# Recognition of a CENP-V/GFA domain by a nanobody

The target is a CENP-V/GFA domain-containing protein from Pseudomonadota.

Target sequence: MTRTHSASCLCGTVTVTLRGEPAARANCHCATCRDFYGTPVLSATAWPPEQVHVEGASATFPHPAKSMSRTYCASCGEIVFGTNRLGMRVVPNSLAARAHGGQLPGDLQPTMHLFYRHRVIDVVDALPKFLDGWDGPTLDDAS

Starting nanobody, numbered sequentially rather than by an antibody scheme: DVQLQASGGGSVQAGGSLRLSCVASQNLSIFVNLGWYRQVPGSQRERVALILGSFASYAGSVEGRFTISRDNAKNSIYLQMNNLKPEDSAVYYCRATHRISYWGQGTQVTVSS

Predicted complex (target, then binder):
Amino acid sequence: MTRTHSASCLCGTVTVTLRGEPAARANCHCATCRDFYGTPVLSATAWPPEQVHVEGASATFPHPAKSMSRTYCASCGEIVFGTNRLGMRVVPNSLAARAHGGQLPGDLQPTMHLFYRHRVIDVVDALPKFLDGWDGPTLDDAS
Amino acid sequence: DVQLQASGGGSVQAGGSLRLSCVASQNLSIFVNLGWYRQVPGSQRERVALILGSFASYAGSVEGRFTISRDNAKNSIYLQMNNLKPEDSAVYYCRATHRISYWGQGTQVTVSS
Repeated sequence: MTRTHSASCLCGTVTVTLRGEPAARANCHCATCRDFYGTPVLSATAWPPEQVHVEGASATFPHPAKSMSRTYCASCGEIVFGTNRLGMRVVPNSLAARAHGGQLPGDLQPTMHLFYRHRVIDVVDALPKFLDGWDGPTLDDAS
Repeated sequence: DVQLQASGGGSVQAGGSLRLSCVASQNLSIFVNLGWYRQVPGSQRERVALILGSFASYAGSVEGRFTISRDNAKNSIYLQMNNLKPEDSAVYYCRATHRISYWGQGTQVTVSS
């Protein structure tokens, strides 16, 4: 059975439906995500675009310098997903958490921190803290 | 603690195949990523193939020729290497990351023309 998650923006105008498993589940500390999404850490899931269905009036803002964009509700302004340079849809965990009474479902929980080298806040948890991409070393590897 | 034991390397003629194995001392489910790297003397270790969840990623130079897989029941990760080329000659290391990265001891692959 293929698992499905459905979530809406704050005002309910835009609905995002996620089918199957995400390609990645992470807390991203990179400066680009911080600046583009307006958050010190972007907690999100990344999905092949064919696994993401979007309904409702939304608009897209392309990043001025990078091959990425963010899509937001045309009515309330909430970012519902972004598109990264690999073509993946990046869905902020806030949407899924709202759909589940403020609790992020277990199958969407982050498994790692990415680009921890560029962090603006320290996080104390048991997750691997990759200094850069997930194919590189963690903070603790360098100890 | 986690230990990884790599095996399956050897000598083969160009066009041949080899299958590398890596056995972990822990269930594979505890690892965020699993995969294979390779290194030639004097060069940096380079990514060959990694699994992140259900998603597999390959270096461009091996895509279509190499296949990474896992068998959770045997705590094992495999690299099927087909149509081998002399430039594939290297020491191959398996890697698994939980909180830190764990590395196998390496297994030598030598491809002769």

Every effect described here is computed from a predicted structure, and neither the structures nor the effects have been confirmed by experiment.

## CDR3 beside the target's Phe130

The first variant has serine in place of Thr97 and phenylalanine in place of Ile100, both in the binder's CDR3, and is predicted to bind more weakly. The new side chains keep the old partners, Ser97 against target Phe130 and Phe100 against target Asp140, so the contacts do not explain the loss. The starting design remains the template, the best design so far, on which the next variant is built.

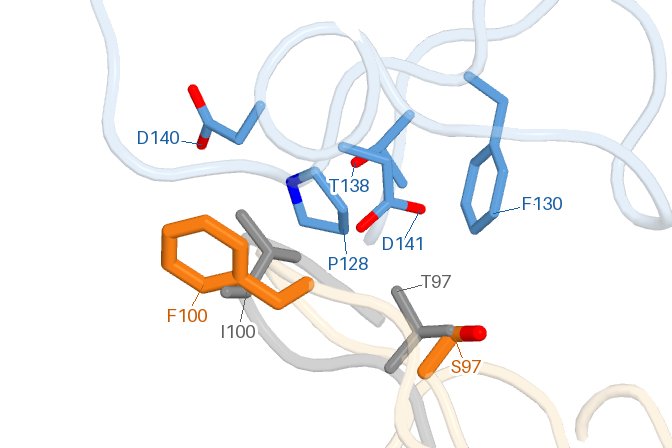
Serine in place of Thr97 and phenylalanine in place of Ile100 near target Phe130 and Asp140, with old side chains gray, new ones orange and target residues blue. Each close-up shows one of several predicted models, with close polar atoms joined by dashes; only those that persist from model to model count as bonds in the text.

With asparagine in place of Ser54 in CDR2 and valine in place of Thr97, predicted affinity rises. Ser54 only grazes target Glu21, whereas Asn54 forms a hydrogen bond to it. Valine exchanges threonine's hydroxyl for a methyl and rests on target Pro128 as well as Phe130, plausibly a better match for these nonpolar rings. Either mutation could supply the gain, and both enter the template.

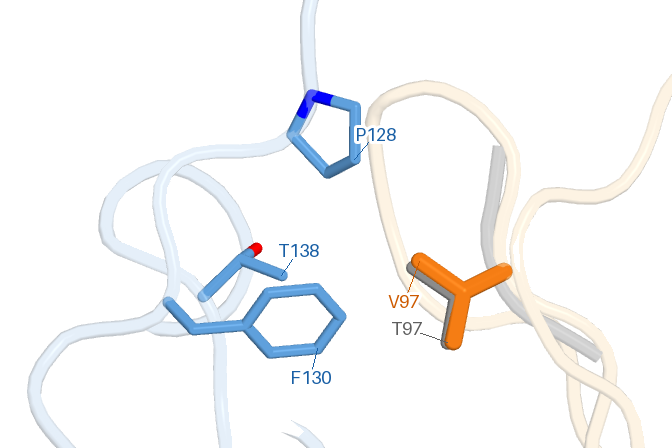
Valine in place of Thr97, with target Pro128, Phe130 and Thr138.

## Around the target's Trp134 and Pro128

Glutamate in place of Leu52 in CDR2, together with tyrosine in place of Arg95 in CDR3, is predicted to destabilize the complex severely. In the template, Leu52 lies against target Met112 and Trp134, while Arg95 bonds to the backbone of target Gly136 and pairs with Asp141. The variant cannot be placed reliably on the target, so its contacts are unknown. A charge among hydrophobic groups and a lost salt bridge are both possible costs.

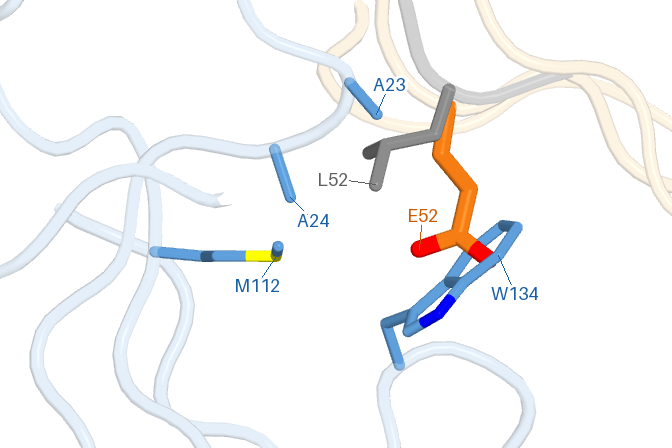
Glutamate in place of Leu52, superimposed on the template's binding position near target Met112 and Trp134.

Glycine in place of Leu50 and arginine in place of Leu52, both in CDR2, leave predicted affinity about the same. Glycine gives up leucine's contacts with target Trp134 and Asp135. Arg52 still touches Trp134 and adds a hydrogen bond to the backbone of target Ala23, while the binder's Arg99 gains one to the backbone of target Ala126. Gains and losses may cancel, and the template is unchanged.

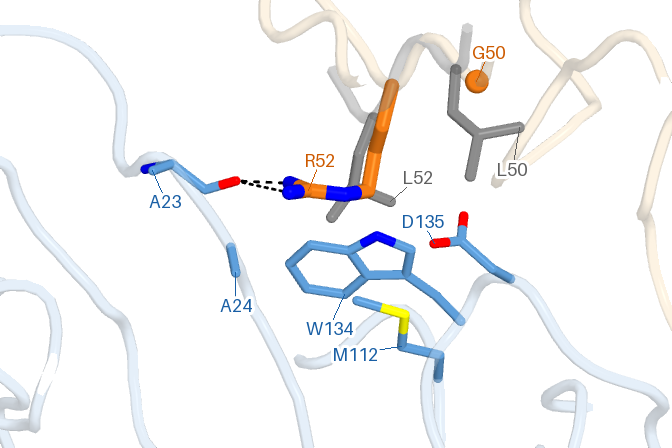
Glycine in place of Leu50 and arginine in place of Leu52, with target Ala23, Trp134 and Asp135.

A variant with tryptophan in place of Leu50 and arginine in place of Asn54 is predicted to bind worse. Trp50 touches target Trp134 but not Asp135, and Arg54 bonds to target Gln51 and the backbone of Glu21. Meanwhile the binder's Phe55 and Ser57 leave Trp134, and its Arg95 loses the salt bridge to target Asp141. The larger side chains may disturb their neighbours more than the new bonds repay, and neither is kept.

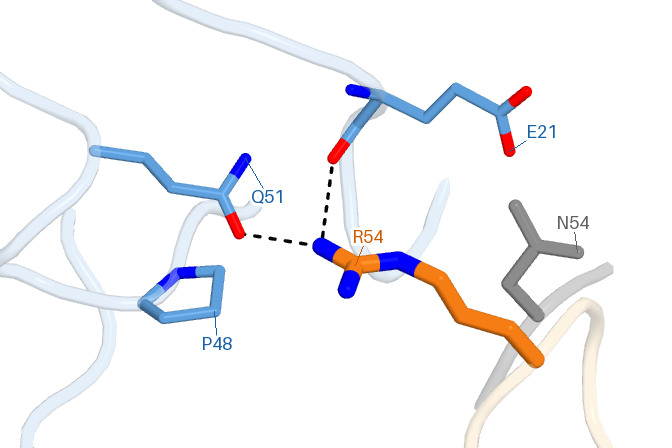
Arginine in place of Asn54, with target Glu21, Pro48 and Gln51.

Tyrosine in place of His98 in CDR3 is predicted to weaken binding. Either ring merely brushes target Pro128, so the local contacts offer no explanation, although the binder's Phe55 shifts from target Trp134 to Pro48. Histidine stays.

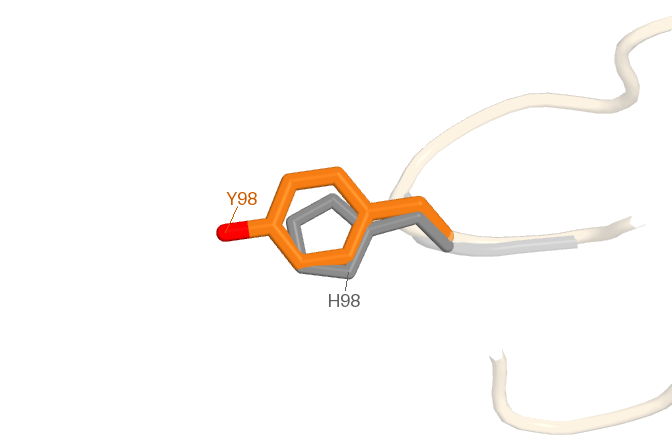
Tyrosine in place of His98, with no target residue near enough to be drawn.

With proline in place of Leu52 and glutamine in place of Ser101 in CDR3, predicted affinity falls. Pro52 keeps target Trp134 but no longer reaches Met112. Gln101 leans on target Pro137 and Asp141 and retains the backbone hydrogen bond to Asp141, but loses the one made by serine's hydroxyl. Either loss could matter, as could proline's constraint on the backbone, and the template stands.

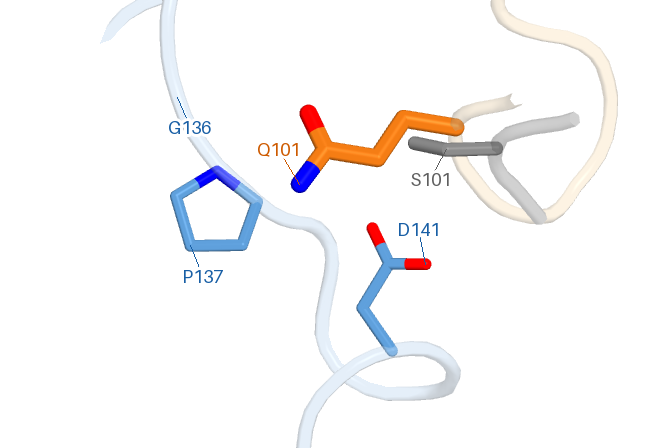
Glutamine in place of Ser101, with target Gly136, Pro137 and Asp141.

Methionine in place of Val32 in CDR1 and leucine in place of Phe55 in CDR2 are predicted to destabilize the complex. The compact valine nestles among target Thr111, Met112 and Pro128, of which methionine keeps only Thr111. Leu55 meets target Ala23 instead of Trp134, and the binder's Asn33 and Tyr37 lose their hydrogen bonds to the target backbone. A poorer fit in either loop could be responsible, and neither mutation is retained.

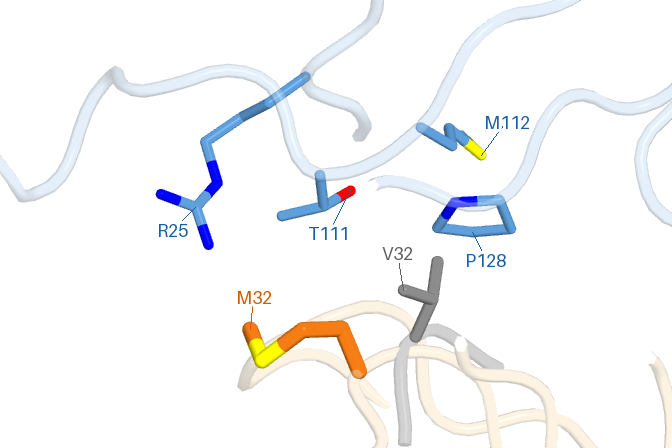
Methionine in place of Val32, with target Thr111, Met112 and Pro128.

## CDR2 and the rim of the interface

Aspartate in place of Ser57 in CDR2 is predicted to strengthen binding. Serine rests against target Trp134, whereas aspartate hardly reaches it and finds no new partner. The contacts do not account for the gain, but Asp57 joins the template.

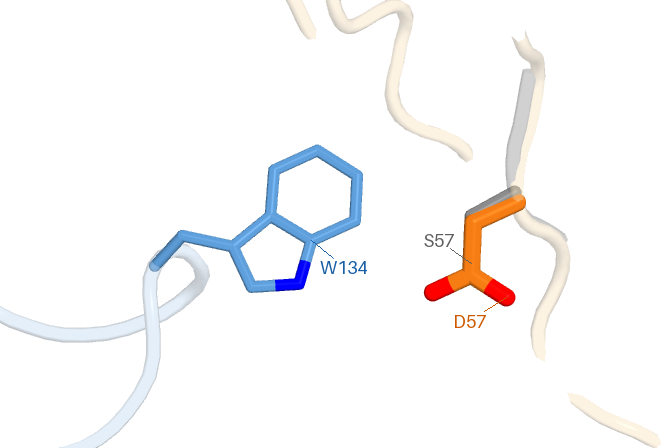
Aspartate in place of Ser57, with target Trp134.

The variant with proline in place of Phe55 is predicted to bind more weakly. In this template the phenyl ring lies across target Pro22, Ala23 and Pro48. Proline makes no lasting contact, and the adjacent Asn54 loses its hydrogen bond to target Glu21. Phenylalanine, which is kept, probably both covers this patch and helps position its neighbour.

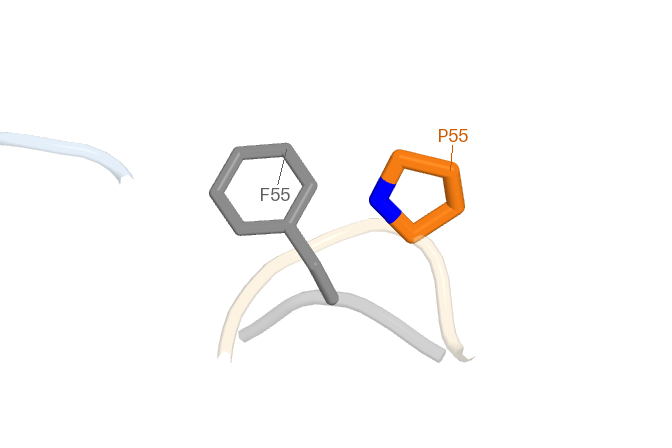
Proline in place of Phe55, with the template superimposed on the variant's binding position and no target residue near enough to be drawn.

With phenylalanine in place of Asp57, the nanobody is predicted to bind more tightly. Aspartate skims target Trp134, and the new ring has no persistent target partner at all. In the binder's framework, Tyr37 now bonds to the side chain of target Asp135 rather than its backbone, while the binder's Leu50 leaves that residue. The benefit may be indirect, and Phe57 is carried forward.

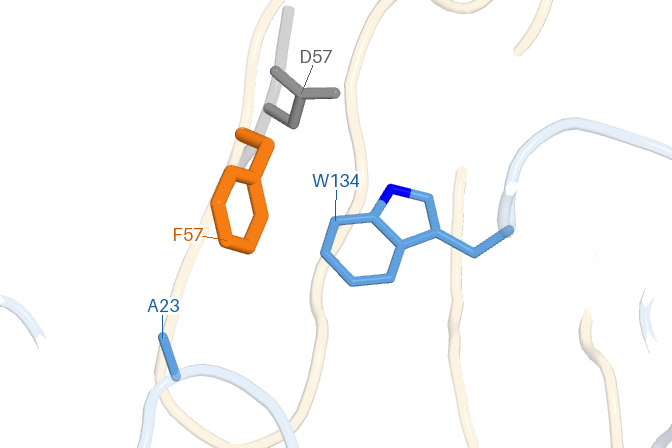
Phenylalanine in place of Asp57, with target Ala23 and Trp134.

Proline in place of Ala56 in CDR2, combined with threonine in place of Ile100, is predicted to weaken binding. Position 56 holds no consistent contact in either form, and position 100 stays against target Asp140. The binder's Tyr37 returns to the backbone of target Asp135, and its Arg95 loses a bond to the backbone of target Trp134. This suggests a small shift in how the binder sits, attributable to neither mutation alone, and both are dropped.

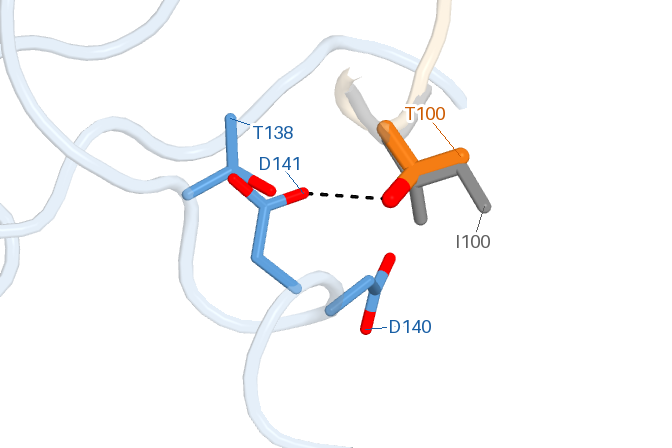
Threonine in place of Ile100, with target Thr138, Asp140 and Asp141.

With phenylalanine in place of Leu50 as the only mutation, predicted affinity falls steeply. The ring touches target Trp134 and Asp135, where leucine now touches only the former. However, the binder's Tyr37 exchanges its hold on the Asp135 side chain for a backbone bond, and its Arg95 again loses the bond to Trp134. As the earlier tryptophan variant also suggests, an aromatic ring may be too bulky here. Leu50 remains.

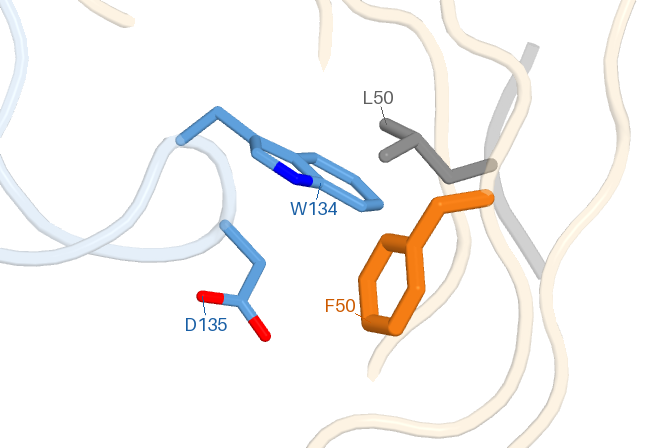
Phenylalanine in place of Leu50, with target Trp134 and Asp135.

## Along the target from Asp125 to Asp141

Valine in place of Asn33 in CDR1 and methionine in place of Ile100 are predicted to stabilize the complex. Position 33 trades a hydrogen bond to the backbone of target Trp134 for nonpolar contact with Phe130, which the binder's Val97 also touches. Met100 lies against target Asp140 as isoleucine does, and the binder's Arg99 now presses on that aspartate too. Better burial of Phe130 is a plausible reason, though the two effects cannot be separated. Both mutations enter the template.

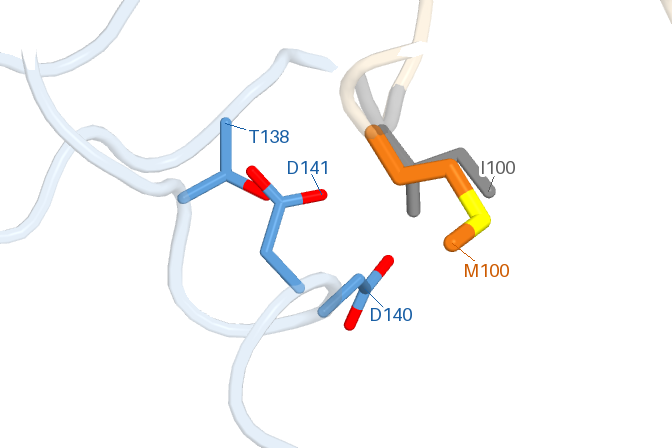
Methionine in place of Ile100, with target Thr138, Asp140 and Asp141.

A variant with asparagine in place of Val97 and alanine in place of Arg99, both in CDR3, is predicted to bind far worse. Asn97 still meets target Phe130 but presents a polar amide to the ring. Ala99 keeps a backbone hydrogen bond to target Thr138, while forfeiting arginine's salt bridge with Asp140 and its bond to the backbone of Asp125. Both mutations may contribute, and neither is kept.

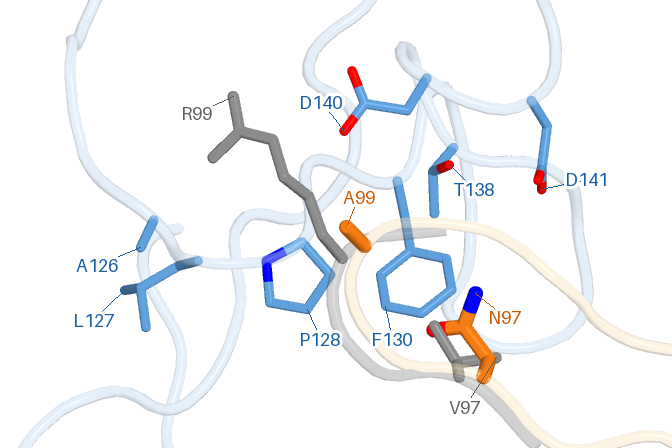
Asparagine in place of Val97 and alanine in place of Arg99, with target Phe130, Thr138 and Asp140.

Tryptophan in place of Leu52 is predicted to weaken binding greatly. Like leucine it touches target Trp134, and it adds a hydrogen bond to the backbone of Ala23. Yet the binder's Val33 loses target Phe130, its Tyr37 loses the side-chain bond to Asp135, and its Arg99 loses the bond to Thr138. The rigid indole may push the partners out of register, whereas the flexible arginine tolerated earlier could adapt and had glycine nearby. Leu52 stays.

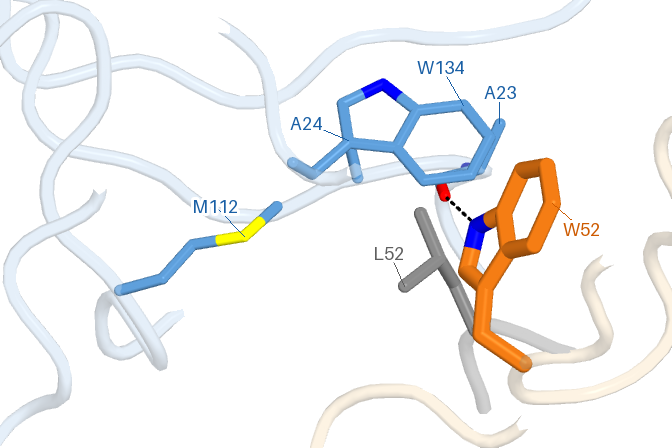
Tryptophan in place of Leu52, with target Ala23, Met112 and Trp134.

With threonine in place of Arg99, predicted affinity falls sharply. Arginine bonds to target Asp125 and Thr138 and pairs with Asp140, while the short, neutral threonine only brushes Ala126, Pro128, Thr138 and Asp140. This single mutation supports what the alanine variant suggests: arginine's reach and charge appear to outweigh any repulsion from nearby target Lys129. Arg99 is retained.

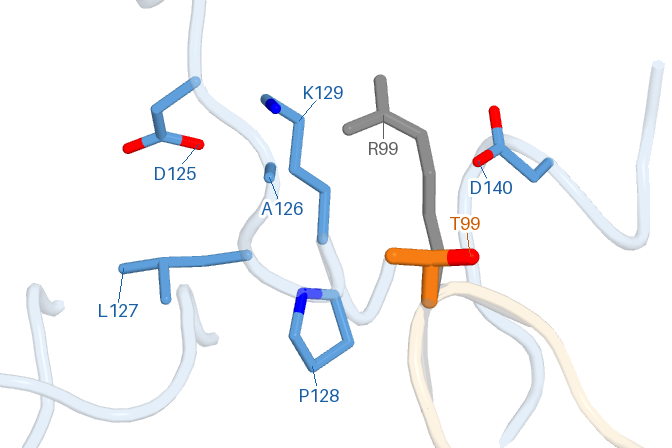
Threonine in place of Arg99, with target Asp125, Lys129 and Asp140.

## The interface as a whole

The best design carries Val33, Asn54, Phe57, Val97 and Met100. It is predicted to bind far more tightly than the starting nanobody, and its interface is modelled with confidence.

Final sequence: DVQLQASGGGSVQAGGSLRLSCVASQNLSIFVVLGWYRQVPGSQRERVALILGNFAFYAGSVEGRFTISRDNAKNSIYLQMNNLKPEDSAVYYCRAVHRMSYWGQGTQVTVSS

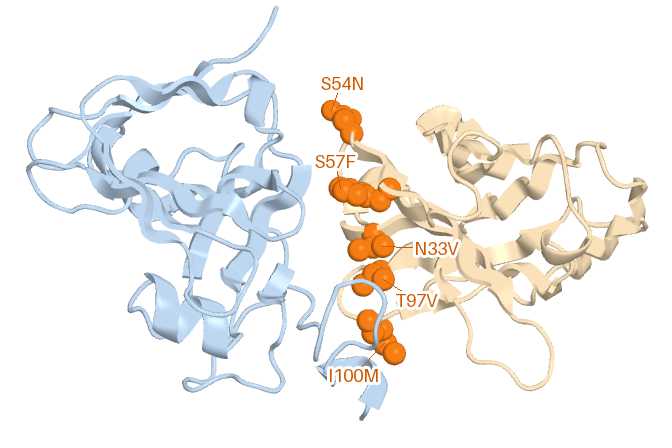
The whole final complex, with the target pale blue, the binder pale orange and side chains that differ from the start as orange spheres.

The predictions favor a binder that grips the target's stretch from Asp125 to Asp141 with both polar and nonpolar groups. Arginine at binder position 99, paired with target Asp140, has the clearest support. In the model, the binder's Tyr37 and Arg47 also hold target Asp135, its Arg95 bonds to the backbone of Trp134 and Gly136, and its Ser101 bonds to Asp141, although none is tested alone.

Compact aliphatic side chains appear to suit the nonpolar surface: valines at binder positions 32, 33 and 97 around target Met112, Pro128 and Phe130, and leucines at 50 and 52 near target Trp134. At the rim, the predictions favor asparagine at 54 for target Glu21 and phenylalanine at 55 over Pro22, Ala23 and Pro48. Phenylalanine is preferred at 57 for no evident reason, and methionine at 100 is supported only together with Val33.

They disfavor aromatic bulk at binder positions 50 and 52, a short neutral side chain at 99, tyrosine at 98 and proline at 55, and possibly proline elsewhere in CDR2. A new contact at the mutated position is a poor guide to predicted affinity when established contacts elsewhere are lost with it.